Engineer: The target is protein YiaL from Vibrionaceae, possibly just one domain of it: MFIGHIDHLPNQQFLSAALLHKMQLAFDAIAATPELGEKVLIENELSYNIVQGKRTSPLNKAAEIHHQYIDVHLTLDGEEHIGYATQSLEITDESQSNCDLYFGPLEEEHYVRLGMGEFAVFFPHEIHKPLCNYRDDIALVTKAIIKIRYDKL

The starting binder is a nanobody: QVQLVESGGGLVQAGGSLRLSCAASGSTFSNNIAGWYRQAPGKERELVAAILLSRYTSYADSVKGRFTISRDNAKNTVYLQMNSLKPEDTAVYYCNFYNWSSSSSSNSGKYYWGKGTPVTVSS

Predicted structure:
């Protein structure tokens, strides 16, 4: 897991040059095509989806992992809390495995708060629980979810 | 009540340079996409350049390497530096801003447009 701000991304040395290049391609593309919905930049390798989501209680929310894609969650307007954990996730819902989504219960997670321009990178098998609220906040968040194929870096 | 005022247009010889400015009043746009579009006579309005926050940019292929978008959030201003100008760059140039609205029940953002500034490039 990596957390940063898009204005500081070029100055870091811990993400690979290939990953940084694809993240930069997506951020540049958002500048030209900012509307809600999915955009494919490289078929089966790079896409982003701009969504407006409700933040909900983490207490009954399933956590997720991916097997093939790196997720980059960028907050565009508002804020989001994303639950994360370092243990293994017991997968109880594979019904969306053709979309590279695997879900399970998570109860004792940590949280990262992402304000506007902040992002989190989740690598394959890293547990995350997006769209969590804080103190029952009901406001919406607008975010980009960037999908980067791990084996195509 | 957002108002956008372009400046810096005019008449220039081919190979010359111009710097367009767009000042916004009535709001901040530090979290917005800022952009420049142009419309030549008889053509559709087209994207020239856009910038997300402070540094992530996109350009039309016809202007890549010649034009640079930038912004100054303290002045609520977006700029377009236009170098190596060609007669084909002759158009009315419009600045715009795009805002996502997380407090709206609509799932679409909103475009705000300037009045435009004419640019003429003579051969």
């Amino acid at each position: 897991m990596f957390i940063g701000h898009i204005d500081h991304l070029p100055n870091q040395q811990f993400l690979s040059a290939a990953l940084l290049h694809k993240m930069q391609l997506a951020f540049d593309a958002i500048a030209a095509t900012p509307e809600l919905g999915e955009k494919v930049l490289i078929e089966n390798e790079l896409s982003y989806n701009i969504v407006q989501g409700k933040r909900t209680s983490p207490l009954n929310k399933a956590a997720e992992i991916h097997h093939q894609y790196i997720d980059v969650h960028l907050t565009l307007d508002g804020e989001e809390h994303i639950g994360y954990a370092t243990q293994s996730l017991e997968i109880t819902d594979e019904s969306q495995s053709n979309c590279d989504l695997y879900f399970g219960p998570l109860e004792e997670e940590h949280y990262v708060r992402l304000g506007m321009g902040e992002f989190a990178v989740f690598f394959p098998h890293e547990i995350h629980k997006p769209l969590c609220n804080y103190r029952d906040d009901i406001a919406l968040v607008t975010k980009a979810i960037i999908k980067i194929r791990y084996d195509k870096l | 009540q957002v108002q956008l005022v372009e400046s810096g247009g005019g008449l220039v010889q081919a190979g010359g340079s111009l710097r367009l400015s767009c000042a916004a009043s009535g709001s901040t746009f530090s979290n917005n996409i800022a952009g420049w579009y142009r419309q030549a006579p008889g053509k559709e309005r087209e994207l020239v350049a856009a910038i997300l926050l402070s540094r992530y940019t996109s350009y039309a292929d016809s202007v890549k390497g010649r034009f640079t978008i930038s912004r100054d959030n303290a002045k609520n201003t977006v700029y377009l530096q236009m170098n190596s100008l060609k007669p084909e760059d002759t158009a009315v140039y419009y600045c715009n801003f795009y805002n996502w609205s997380s407090s709206s029940s609509s799932n679409s953002g909103k475009y705000y447009w300037g009045k435009g500034t004419p640019v003429t490039v003579s051969s």

Where does it sit?

Analyst: It covers a helical stretch of the target from Q24 to A32, loops around I6 and P34, and strand residues including Q52, L76, D77 and T142. Numbering is sequential along each chain, with no antibody scheme. Every structure and binding effect we discuss is computed, not measured.

Engineer: Call the best design so far the parent sequence. What does swapping the binder's Y to R at position 56 do?

Analyst: It makes a far poorer predicted binder. Y56, in CDR2, rests against target I6, Q24, F27 and D28 and hydrogen-bonds to the I6 backbone. The mutant cannot be placed reliably, so I can only infer that a flexible, charged chain is a poor substitute for the ring.

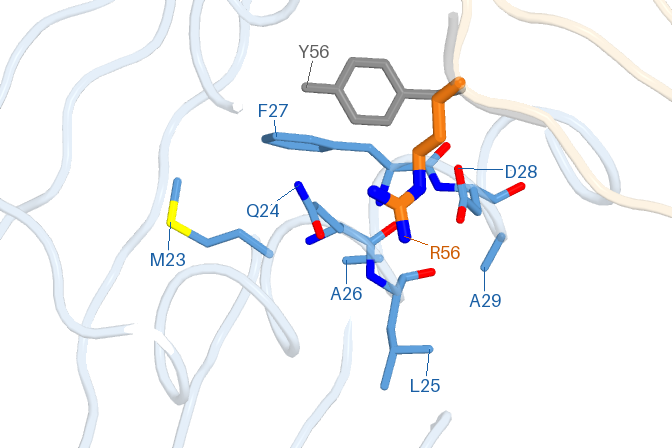
Y to R at position 56, overlaid on the parent's pose near target Q24, F27 and D28, with the old side chain gray, the new one orange and target residues blue. These views use one predicted model apiece and draw its polar contacts as dashes; the discussion ignores those that don't recur across predictions.

Engineer: And S to N at position 108?

Analyst: Predicted binding is about the same. Either side chain at this CDR3 position only grazes target L36, and the parent keeps serine.

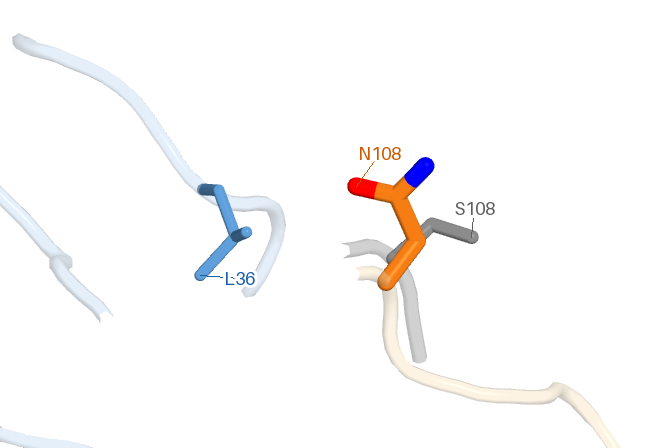
S to N at position 108, beside target L36.

Engineer: What about I to V at position 51, S to N at 58 and W to D at 100 together?

Analyst: That mutant is a far poorer predicted binder. In CDR3, W100 lies against target I30, P34, L76 and T142 and hydrogen-bonds to the P34 backbone, whereas aspartate only skims Q52, D77 and T142. In CDR2, V51 loses a faint contact with target A31, and N58 trades target A32 for D28, bonding to its backbone. Losing the large ring is the likeliest cause, though no swap is isolated here.

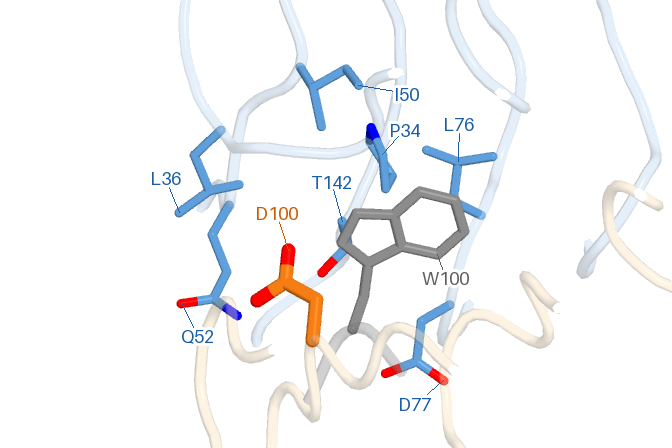
W to D at position 100, with target P34, Q52, L76, D77 and T142.

Engineer: How does S to D at position 58 fare alone?

Analyst: It too is a much poorer predicted binder. S58 sits against target A32, and the mutant has no dependable pose. Repulsion from the target's nearby D28 is a plausible reason.

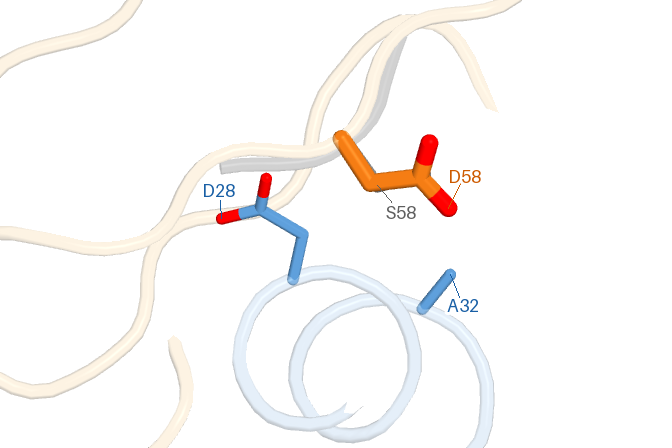
S to D at position 58, overlaid on the parent's pose near target D28 and A32.

Engineer: S to T at position 102?

Analyst: The prediction hardly moves. This CDR3 serine hydrogen-bonds to target D77 and T142. Threonine keeps the D77 bond, loses the other and leans on target D77, L140 and V141, perhaps an even trade. The parent stays.

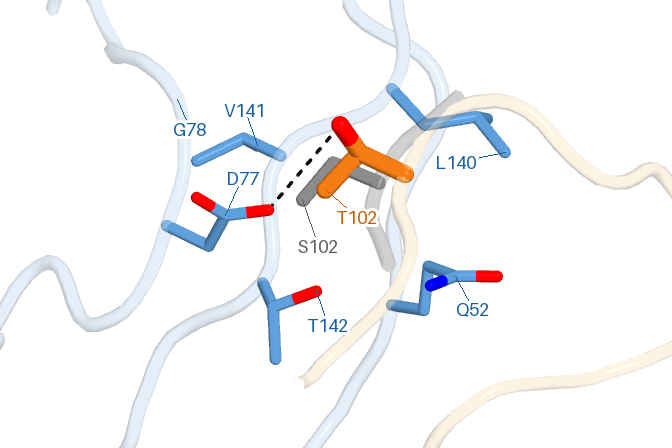
S to T at position 102, with target D77, L140, V141 and T142.

Engineer: What of S to N at position 54?

Analyst: It is a comparable predicted binder and is not kept. Both residues hydrogen-bond from CDR2 to target D7. Asparagine adds packing there, and binder L52 reaches target F27, to no evident benefit.

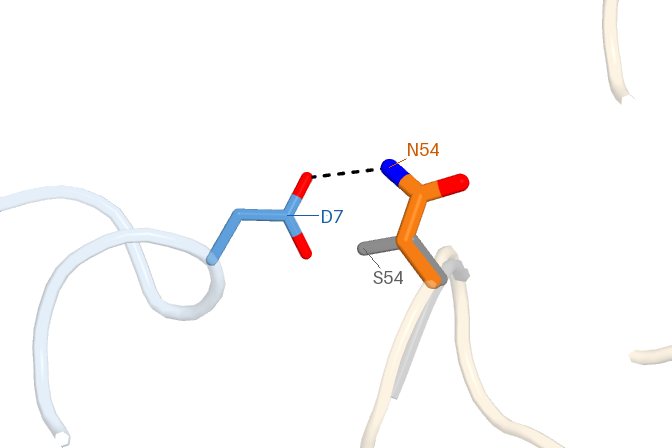
S to N at position 54, beside target D7.

Engineer: And I to V at position 33, in CDR1?

Analyst: Predicted binding is essentially level, so isoleucine stays. It touches target I30, A31 and P34, while the shorter valine misses I30. That contact seems dispensable.

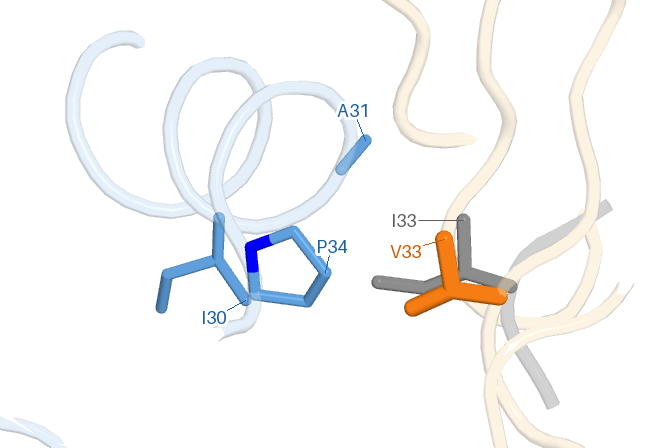
I to V at position 33, with target I30, A31 and P34.

Engineer: S to D at position 106?

Analyst: This is neither a better nor a poorer predicted binder. The CDR3 serine only brushes target Q52, and aspartate finds no lasting partner, so little seems at stake. The parent is unchanged.

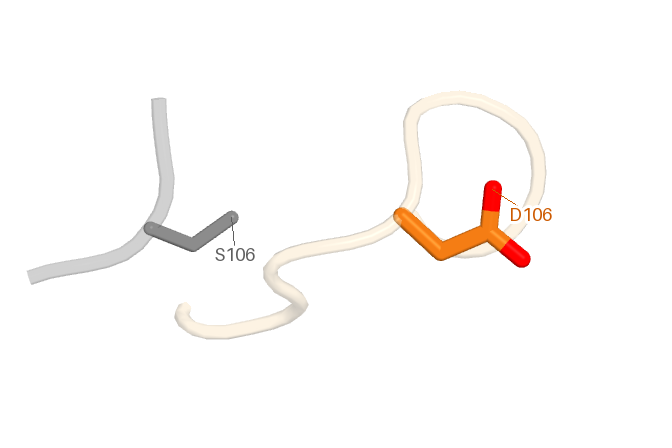
S to D at position 106, with the parent overlaid on the mutant's pose and no target residue near enough to draw.

Engineer: Next door, N to S at position 107?

Analyst: Much the same predicted binding, and the swap is left behind. N107 rests on target L36, which the smaller serine scarcely reaches, apparently at little cost.

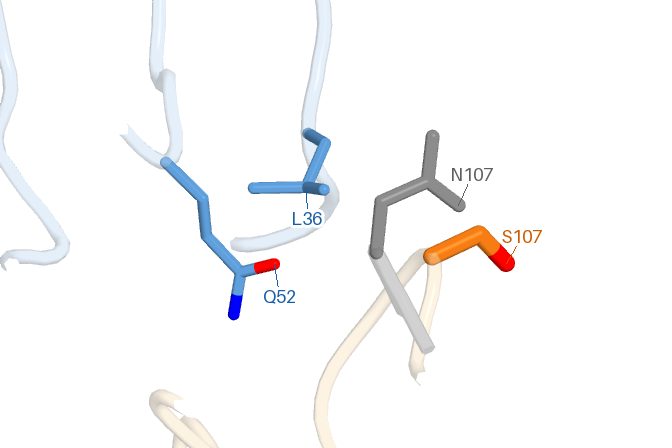
N to S at position 107, with target L36 and Q52.

Engineer: What about I to P at position 33?

Analyst: This mutant is a better predicted binder and becomes the parent sequence. Proline keeps target P34 but gives up I30 and A31. Elsewhere, binder L52 and L53 shift from target I6 to L76, binder Y56 gains a hydrogen bond to target D28, and binder N31 leaves target M116. Valine also trims this side chain without helping, so proline's restricted backbone may be what counts, perhaps by reseating CDR2.

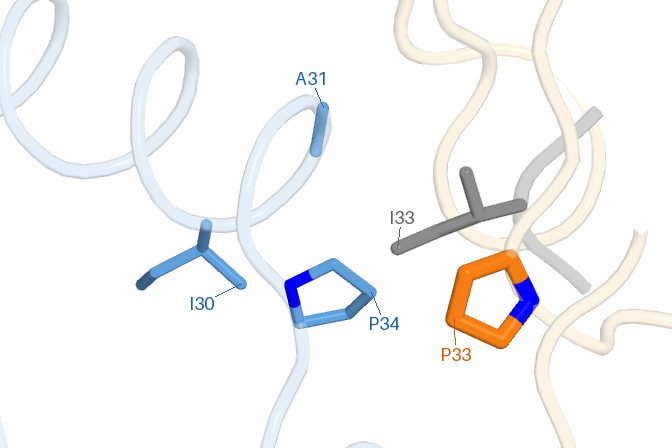
I to P at position 33, with target I30, A31 and P34.

Engineer: On that parent, what about L to I at position 52, Y to L at 98 and S to Y at 108?

Analyst: Together they leave predicted binding about where it is, and the parent stands. In CDR2, I52 keeps target A31 but loses I30 and L76. In CDR3, L98 keeps target P34 but loses E35, while Y108 settles against target Q52. Gains and losses may cancel.

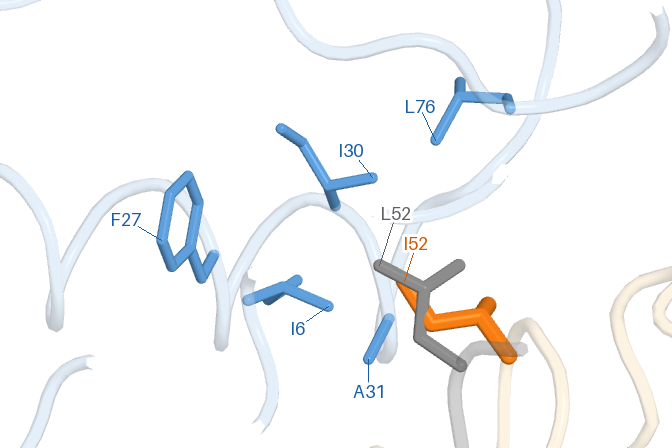
L to I at position 52, with target I30, A31 and L76.

Engineer: And L to I at position 52 with S to D at 105 and G to N at 109?

Analyst: The result is a better predicted binder, and all three swaps join P33 in the parent sequence. I52 again holds only target A31. Binder L53 gains target I6 and M116, binder Y56 takes over from A50 against target A31, and binder W100 loses target L36. CDR3 positions 105 and 109 have no stable contact before or after, so the contacts do not reveal which swap helps.

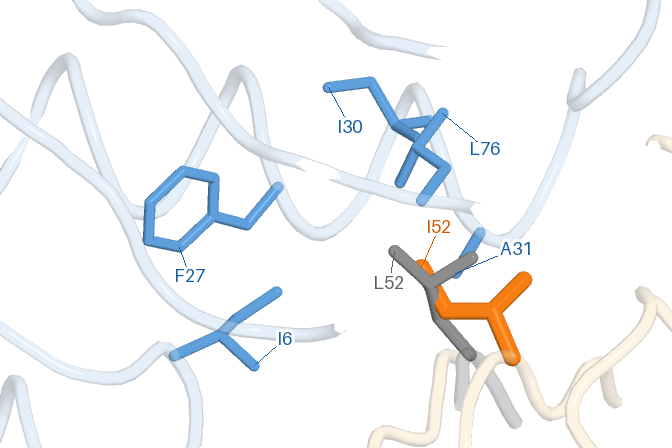
L to I at position 52, with target I6, F27, I30, A31 and L76.

Engineer: What happens with R to E at position 55, Y to D at 56 and S to I at 58?

Analyst: We get a far poorer predicted binder, with no trustworthy pose. In the parent, R55 forms a salt bridge with target D7, and S58 makes only glancing contacts. Y56 lies against target I6, F27 and A31 and hydrogen-bonds to Q24 and D28. Removing that ring and placing acids near the target's D7 and D28 could both hurt, but their shares are unknown.

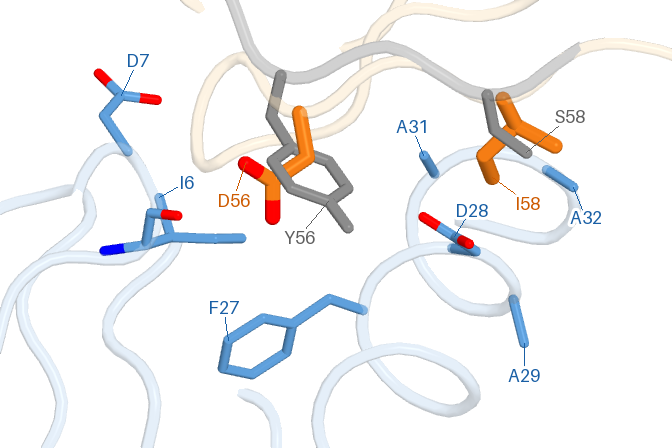
Y to D at position 56 and S to I at 58, overlaid on the parent's pose near target D7, F27, D28 and A32.

Engineer: Y to A at position 98?

Analyst: Alanine makes a much poorer predicted binder. Y98 covers target P34 and E35 and hydrogen-bonds to the L36 backbone, while alanine hardly reaches P34. Binder S101 and S102 also lose their bonds to target D77 and Q52, and new contacts elsewhere do not appear to compensate. Since leucine is tolerated in an earlier combination, bulk may matter more here than the hydroxyl.

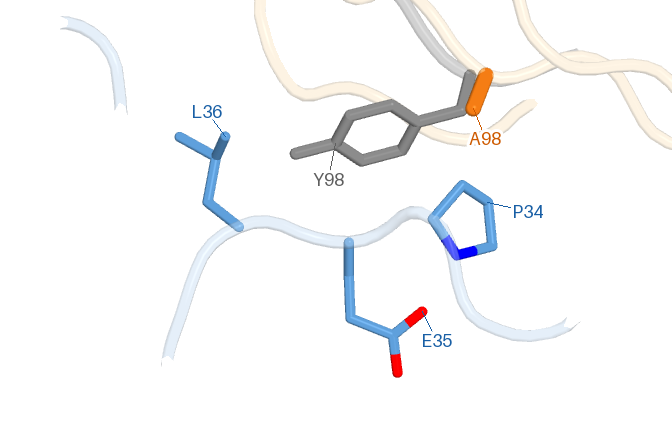
Y to A at position 98, with target P34, E35 and L36.

Engineer: How about S to R at position 54, R to G at 55 and Y to F at 56?

Analyst: That is a poorer predicted binder. Glycine gives up the salt bridge to target D7, and R54, only brushing target I6 and D7, does not restore it. F56 spreads onto target I30, L74 and L76 but cannot hydrogen-bond to Q24 or D28. The added hydrophobic contact apparently fails to repay the polar losses.

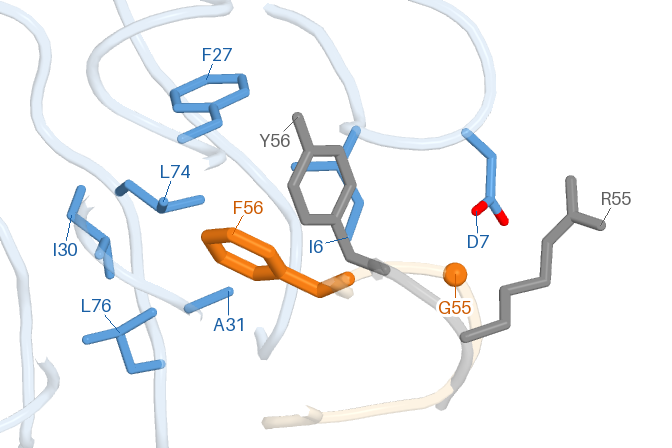
Y to F at position 56 and R to G at 55, with target I6, D7, F27 and L76.

Engineer: And Y to F at position 56 by itself?

Analyst: Also a poorer predicted binder, so tyrosine stays. The ring still meets target I6, F27 and A31, but the bonds to Q24 and D28 vanish. Binder L53 loses target I6, and binder S101 and S102 lose their bonds to target D77 and Q52. Only the hydroxyl is removed, which suggests it helps seat the interface.

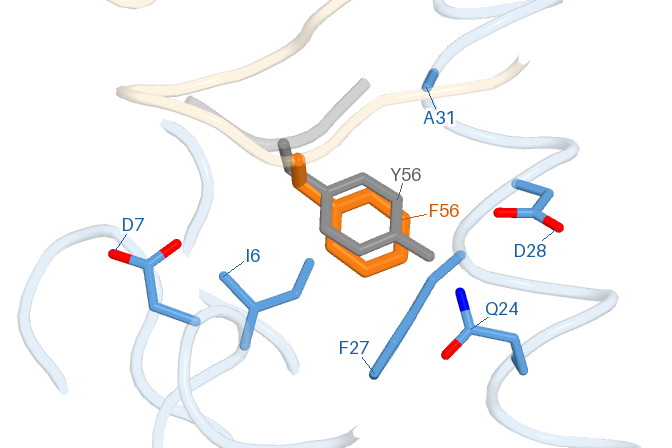
Y to F at position 56, with target I6, Q24, F27, D28 and A31.

Engineer: Which design is best overall?

Analyst: The one with I to P at position 33, L to I at 52, S to D at 105 and G to N at 109. It is a far better predicted binder than the start, with a confidently modelled interface: QVQLVESGGGLVQAGGSLRLSCAASGSTFSNNPAGWYRQAPGKERELVAAIILSRYTSYADSVKGRFTISRDNAKNTVYLQMNSLKPEDTAVYYCNFYNWSSSSDSNSNKYYWGKGTPVTVSS

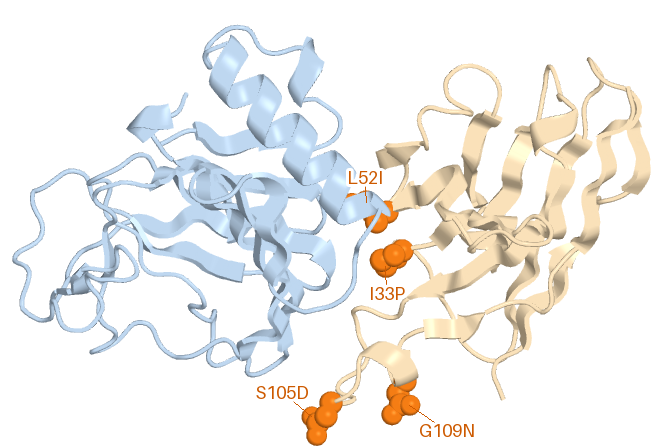
The whole final complex, with the target pale blue, the binder pale orange and side chains that differ from the start as orange spheres.

Engineer: So what does this target want from a binder?

Analyst: The predictions favor large side chains that combine packing with hydrogen bonds. Binder position 56 prefers tyrosine, with its ring against target I6, F27 and A31 and its hydroxyl toward Q24 and D28. Position 98 seems to need bulk over target P34. Binder W100, against target P34, L76 and T142, and binder R55, paired with target D7, also look worth keeping, though they are changed only in combinations.

Proline is favored at binder position 33, while I52, D105 and N109 are supported only as a set. The polar swaps at 102, 106, 107 and 108, and asparagine at 54, matter little. The predictions argue against shrinking the large anchors, removing the Y56 hydroxyl, or putting acidic CDR2 residues near the target's D7 and D28.